# Shaping a minibinder against GreA

The target is the transcription elongation factor GreA from Thermotogota.

Target sequence: MKKVRLTREGYEKLKKELEDLKRKFMYEISERIKEARELGDLSENSEYEAAKNEQGRVGSRIMEIEQILSNAEIIEDSEESDEVTLGKWVVIKNLDTGEEHKFRIVTPQEADFFAQKLSSDSPLGKSLLGRKVGDVVKVKAPSGVQRYQVIAVMNK

Starting binder: GEEEKEERQKAKQKVFDELFEPFFGTYKKLMKVEAEGKDEEEAKKLYEDLENQLPPLEDAYEAVHPGQ

Predicted structure:
């Protein structure tokens, strides 16, 4: 049994899309039936084919979303363990100076310290991965060993 | 209050979903019949079924989304 991992935001977005598609589908079927009664003969081909193809696309998307939602596993805004992982925002406090910093943990290619994007491969980033609120890490810096406590882990 | 409004909305949505399922099932049967191309009488019957299923489905949709 395969689960599809979704954030709550992603799950709600798919539910909204599904509702919109069902409305569109219902309306398009209603219009198709109305047209069939007015024409009387559906052997005419191009408009009938276009309507049929569009309804097929909408119907296929409905089935796809229903399958996704039926297999969905919702990941909460914070992880179950509030664990620091790639893509999370983290607030840390330097225990020696009292300074607090907020960073998003990103890939090395996305790193930009001045934009608060901390590389997962940096010494600090590596030390923070897997940690939870309350944990203390020690990180070597040019000025010496720094001690940081994880204060918060946030999805955005 | 708010809980009663939420429960009424869920009940309306449930009615719509219960009507939509057979409607979508009838549509899938129709598409299969049309793809095979051999049974025009069955296709006509399935179109009649869709037509009969639409009014209560449309009413249920409006109940969920009044004024829309």

Every structure and every change in binding described here comes from computation, not from measurement.

## Around the target's Phe25, Met26 and Arg32

Round 1 makes Phe20Glu in the binder's first helix, where the ring rests against the target's Lys22 and Phe25. Judged against the reference (the best design so far, here the starting one), the swap confers greatly diminished predicted binding. No reliable pose emerges, probably because a carboxylate is costly to bury and cannot replace the ring's nonpolar packing.

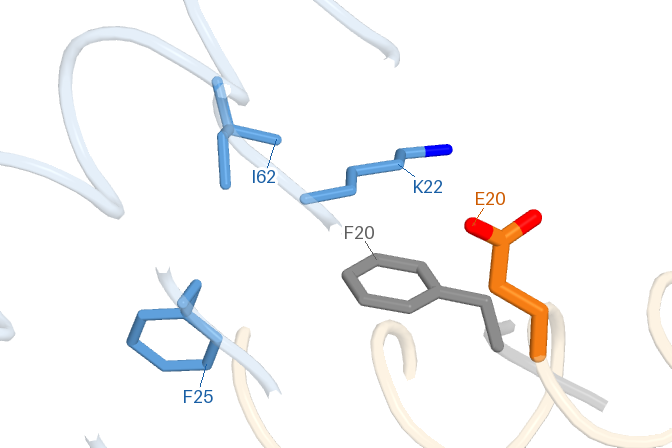
Phe20Glu, with the old side chain in gray, the new one in orange and the target's Lys22, Phe25 and Ile62 in blue. These views use one predicted model apiece and draw its polar contacts as dashes; the discussion ignores those that don't recur across predictions.

Round 2 combines Glu34Ile with Leu50Tyr and Glu58Asn, the latter two in the second helix. Glu34 forms a salt bridge with target Arg32, Leu50 grazes target Ile29 and Ile33, and Glu58 lies against target Met26. The variant's predicted affinity comes out far behind the reference. It cannot be placed on GreA with confidence, and no single swap can be blamed.

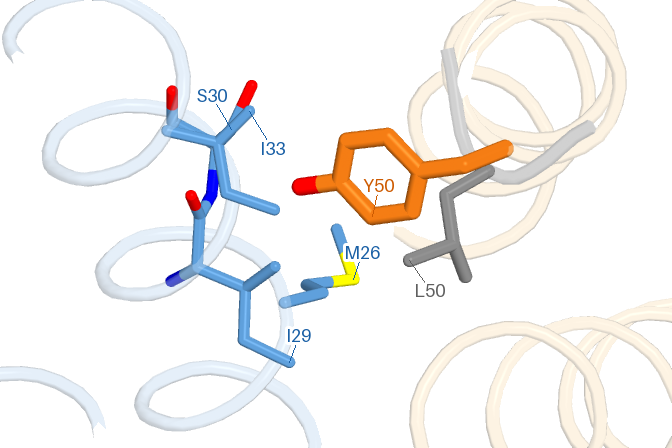
Leu50Tyr beside the target's Met26, Ile29, Ser30 and Ile33.

Round 3 tries Leu57Tyr, at another second-helix contact with target Met26. As a result, predicted affinity is neither appreciably gained nor lost, and the leucine stays. The tyrosine only brushes target Glu31, and the binder shifts: its Gln13 and Phe16 reach target Arg23, while its Phe20 leaves target Phe25. Such gains and losses may cancel.

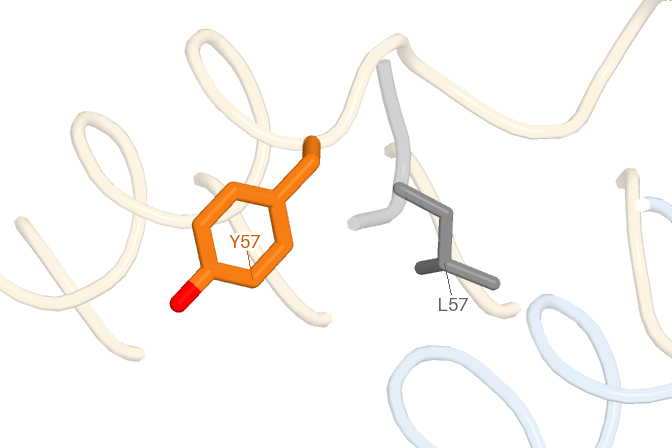
Leu57Tyr, with the old binder laid onto the new pose.

Round 4 replaces the binder's salt-bridge partner for target Arg32 through Glu34Trp. Following the swap, the modelled complex shows essentially unchanged binding, so the reference stands. The indole lies against the target's Tyr48 and Lys52, and this packing may compensate for the missing charge pair.

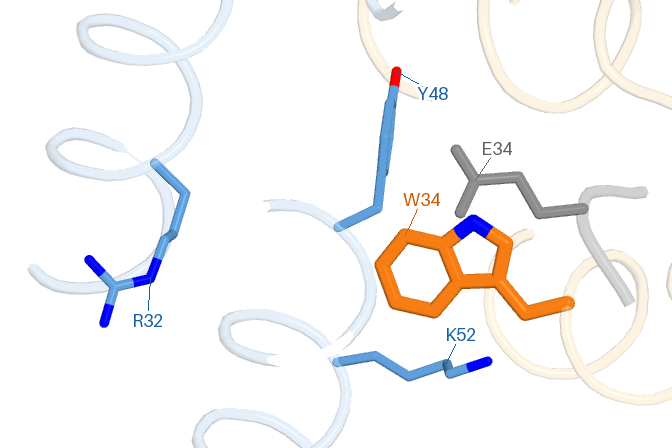
Glu34Trp with the target's Arg32, Tyr48 and Lys52.

## The binder's aromatic residues

Round 5 brings together Phe16Leu, Phe24Tyr and Tyr47Lys. In the first helix, Phe16 touches target Lys22, and Phe24 sits among the target's Phe25, Gly59, Ile62 and Met63. In the second, Tyr47 hydrogen-bonds to target Arg32 and Tyr48. With these swaps, GreA is expected to find the binder a looser partner. Tyr24 no longer reaches target Ile62, Lys47 loses the hydrogen bonds, and Leu16 hardly meets the target. A hydroxyl in a nonpolar patch could be costly, but the three effects cannot be separated.

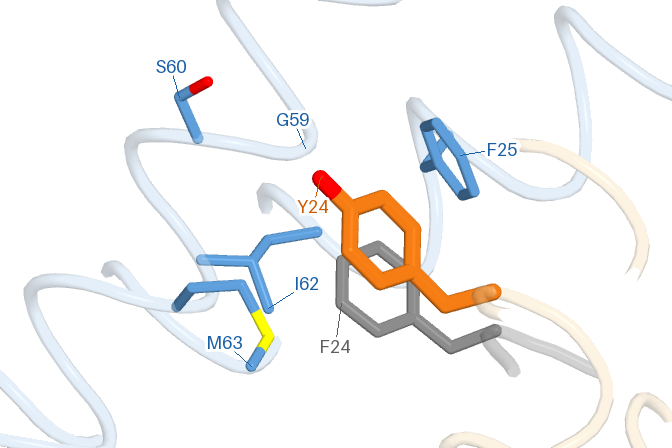
Phe24Tyr among the target's Phe25, Gly59, Ile62 and Met63.

Round 6 joins Phe16Leu to Tyr27Trp and Tyr61Phe. Phe16 again starts against target Lys22. Tyr27, in the binder's first helix, contacts the target's Phe25, Ile29 and Gln55 and hydrogen-bonds to that glutamine's backbone, while Tyr61, in the second, touches target Arg23 and Met26. Following these swaps, the complex is predicted to be more stable, and all three enter the reference.

Trp27 gives up the hydrogen bond but extends over target Gly56 and Gly59, Phe61 adds target Lys22, and Leu16 makes no lasting contact. Glycines leave a helix surface open to a broad ring, which may favor tryptophan, although this round alone cannot assign credit.

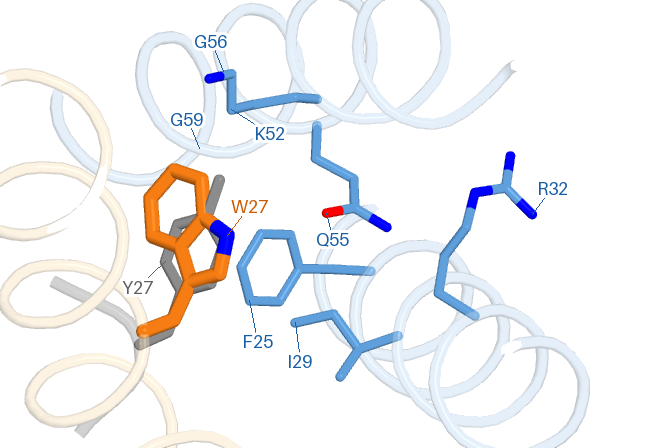
Tyr27Trp with the target's Phe25, Ile29, Gln55, Gly56 and Gly59.

## The rim of the interface

Round 7 makes His65Tyr in the binder's terminal loop, where the histidine now only skims target Glu19 and Arg23. Judged against the reference, it confers diminished computed binding. The tyrosine hydrogen-bonds to target Glu19, but binder Phe61 loses target Lys22, and binder Glu21, while pairing with that lysine, nears the like-charged target Glu66. These side effects may outweigh the new bond.

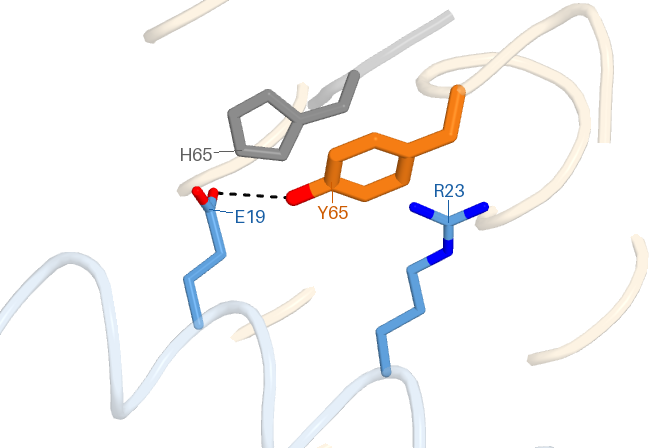
His65Tyr near the target's Glu19 and Arg23.

Round 8 combines Glu34Val, Leu50Arg and Glu58Lys. In this reference, Glu34 lightly touches target Lys52, Leu50 grazes target Ile29 and Ile33, and Glu58 rests on target Met26. Predicted affinity comes out far behind, with no dependable pose. Placing a charge beside the isoleucines may hurt, as may the shift toward positive charge. However, round 2 fares similarly with neutral replacements at these positions, so the loss of the original side chains may be what matters.

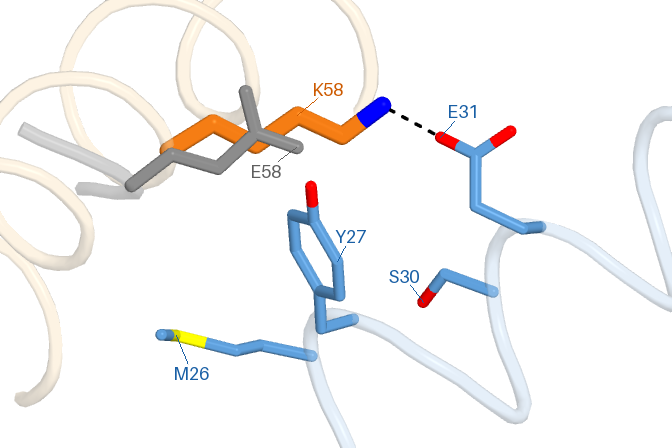
Glu58Lys with the target's Met26, Tyr27, Ser30 and Glu31.

Round 9 tries Lys28Leu, at a first-helix position just within reach of target Met63. Computed affinity is neither gained nor lost to any clear degree, and the lysine stays. Leucine makes the same marginal contact, probably burying too little surface to matter.

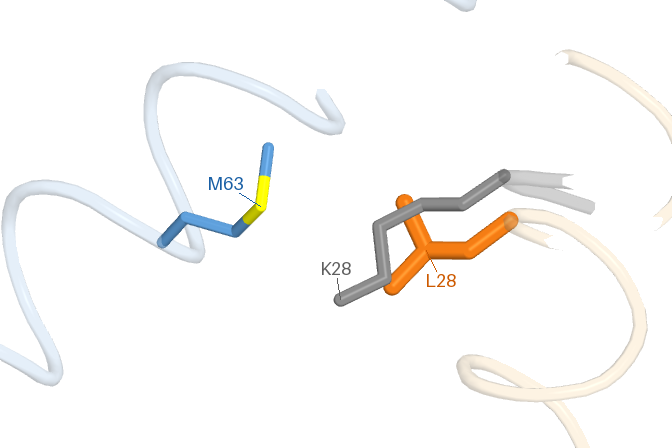
Lys28Leu beside the target's Met63.

Round 10 makes Met31Arg one turn further along, where the methionine has no persistent target contact. Following the swap, the modelled complex shows improved binding, and Arg31 joins the reference. The arginine lies against target Gly56 with no salt bridge seen, so the benefit may come from a long side chain reaching exposed helix surface while its charged tip stays solvated.

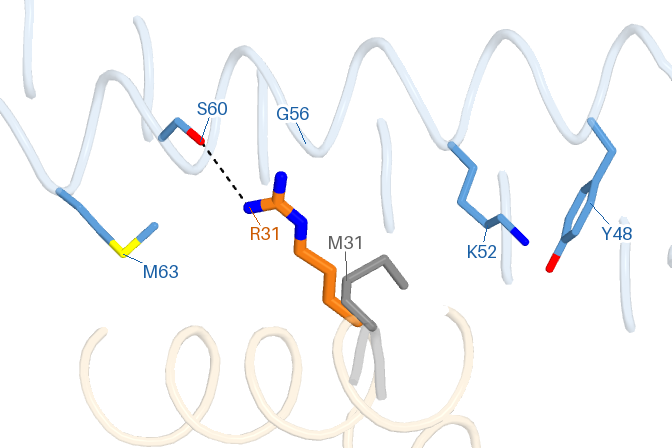
Met31Arg with the target's Gly56 and nearby Tyr48, Lys52, Ser60 and Met63.

## The patch around the target's Gly56 and Gly59

Round 11 applies Trp27Tyr to the ring covering the target's Phe25, Ile29, Gly56 and Gly59. GreA is predicted to find this binder a looser partner. Tyrosine keeps target Phe25 and Ile29 and touches Gln55, but uncovers both glycines. This isolated reversal supports the idea that tryptophan contributes to the gain in round 6.

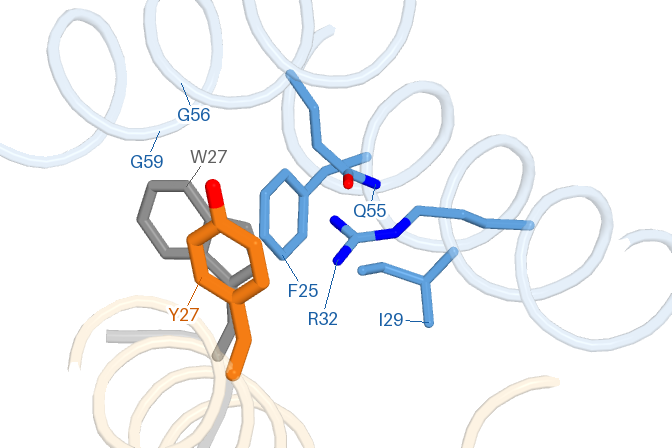
Trp27Tyr against the target's Phe25, Ile29, Gln55, Gly56 and Gly59.

Round 12 replaces the same ring, with the same contacts, through Trp27Met. Following the swap, the computed complex is less stable. Methionine reaches only target Phe25 and Ile29, and binder Arg31 loses target Gly56. Both smaller replacements thus suggest that spanning the glycines matters, and Trp27 stays.

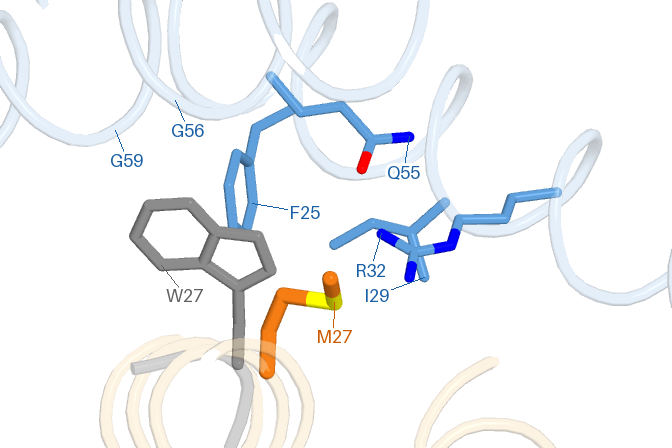
Trp27Met with the target's Phe25, Ile29, Gly56 and Gly59.

Round 13 tries Phe24Ile, where the ring meets the target's Phe25, Gly59, Ile62 and Met63. Judged against the reference, it confers no clear change in predicted binding and is not kept. Isoleucine loses the glycine but holds the other partners, suggesting that nonpolar bulk matters more here than aromaticity.

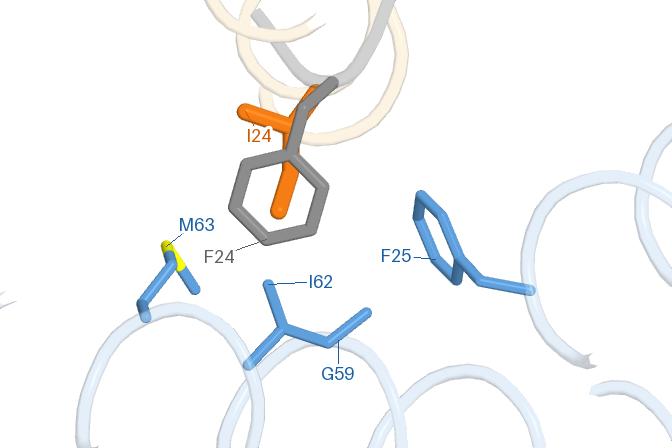
Phe24Ile among the target's Phe25, Gly59, Ile62 and Met63.

## Contacts with the target's Met26, Ile33 and Met63

Round 14 makes Leu57Ile, exchanging the leucine against target Met26 for its isomer. The variant's predicted affinity comes out far behind the reference. Isoleucine still touches that methionine, so the contacts do not explain the drop. Its branch near the backbone, which leucine and the tolerated tyrosine both lack, may suit this helix poorly.

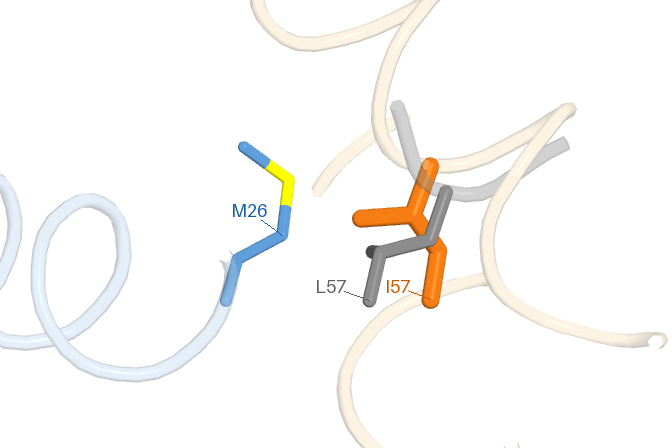
Leu57Ile beside the target's Met26.

Round 15 applies Tyr47Met to a residue that hydrogen-bonds to target Arg32 and Tyr48 and leans on target Ile33. As a result, predicted affinity is gained, and Met47 enters the reference. Methionine lies along target Arg32 and Ile33, while hydrogen bonds appear from binder Trp27 to target Gln55 and from binder His65 to target Glu19. A flexible nonpolar chain may let the interface settle better than the rigid ring does.

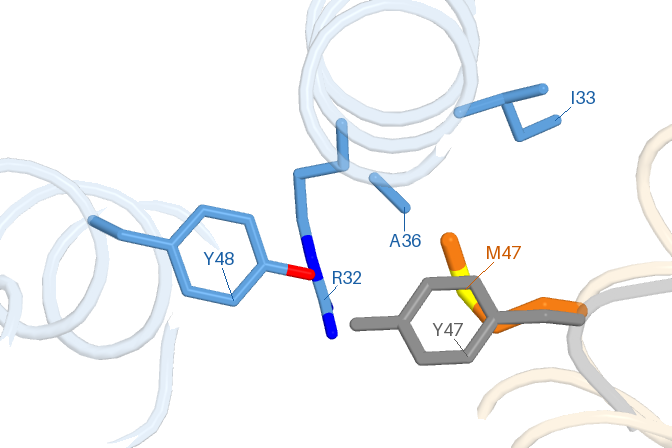
Tyr47Met with the target's Arg32, Ile33, Ala36 and Tyr48.

Round 16 repeats Lys28Leu on this reference, where the lysine still only grazes target Met63. Following the swap, the modelled complex shows about the same binding, and the lysine stays. Leucine now sits against that methionine, but binder His65 loses its packing with target Glu19, and the net effect seems negligible.

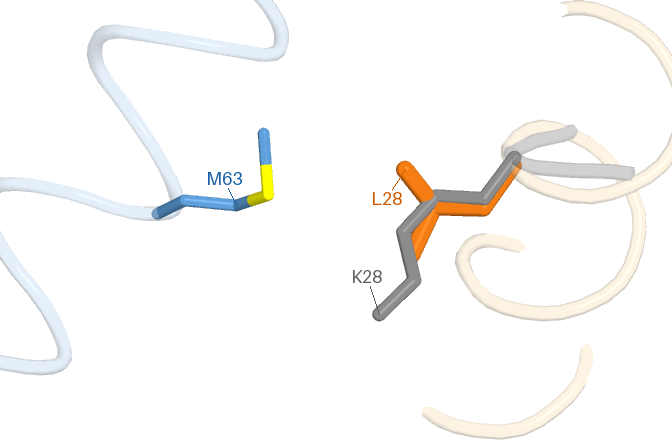
Lys28Leu next to the target's Met63.

## The interface as a whole

The best design is the one from round 15, carrying Phe16Leu, Tyr27Trp, Met31Arg, Tyr47Met and Tyr61Phe. Its interface is confidently modelled, and it is predicted to bind far better than the starting binder.

Final binder: GEEEKEERQKAKQKVLDELFEPFFGTWKKLRKVEAEGKDEEEAKKLMEDLENQLPPLEDAFEAVHPGQ

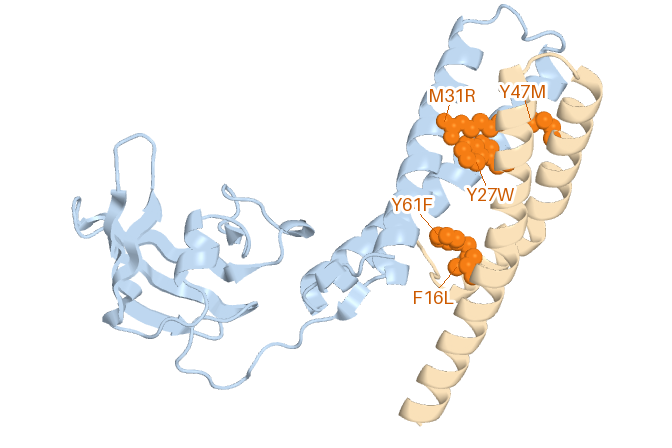
The final complex, with the target in pale blue, the binder in pale orange and side chains that differ from the start as orange spheres.

The predictions favor a largely nonpolar face against GreA's helices. On the binder's first helix, Phe20, Phe23, Phe24 and Trp27 gather around target Phe25. Position 24 accepts phenylalanine or isoleucine, whereas position 27 does best with a ring broad enough to cover the target's glycines, with Arg31 alongside.

On the binder's second helix, the predictions favor flexible methionine at 47 against target Arg32 and Ile33, and retain Leu57 and Phe61 against target Met26. Binder Glu34 and Glu51 form salt bridges with target Arg32 and Arg37, though the first can be traded for aromatic packing.

They disfavor an acid at binder position 20, smaller side chains at 27, isoleucine at 57, tyrosine at 65, and both joint replacements tried at 34, 50 and 58. Extra nonpolar surface at position 28 brings no predicted benefit.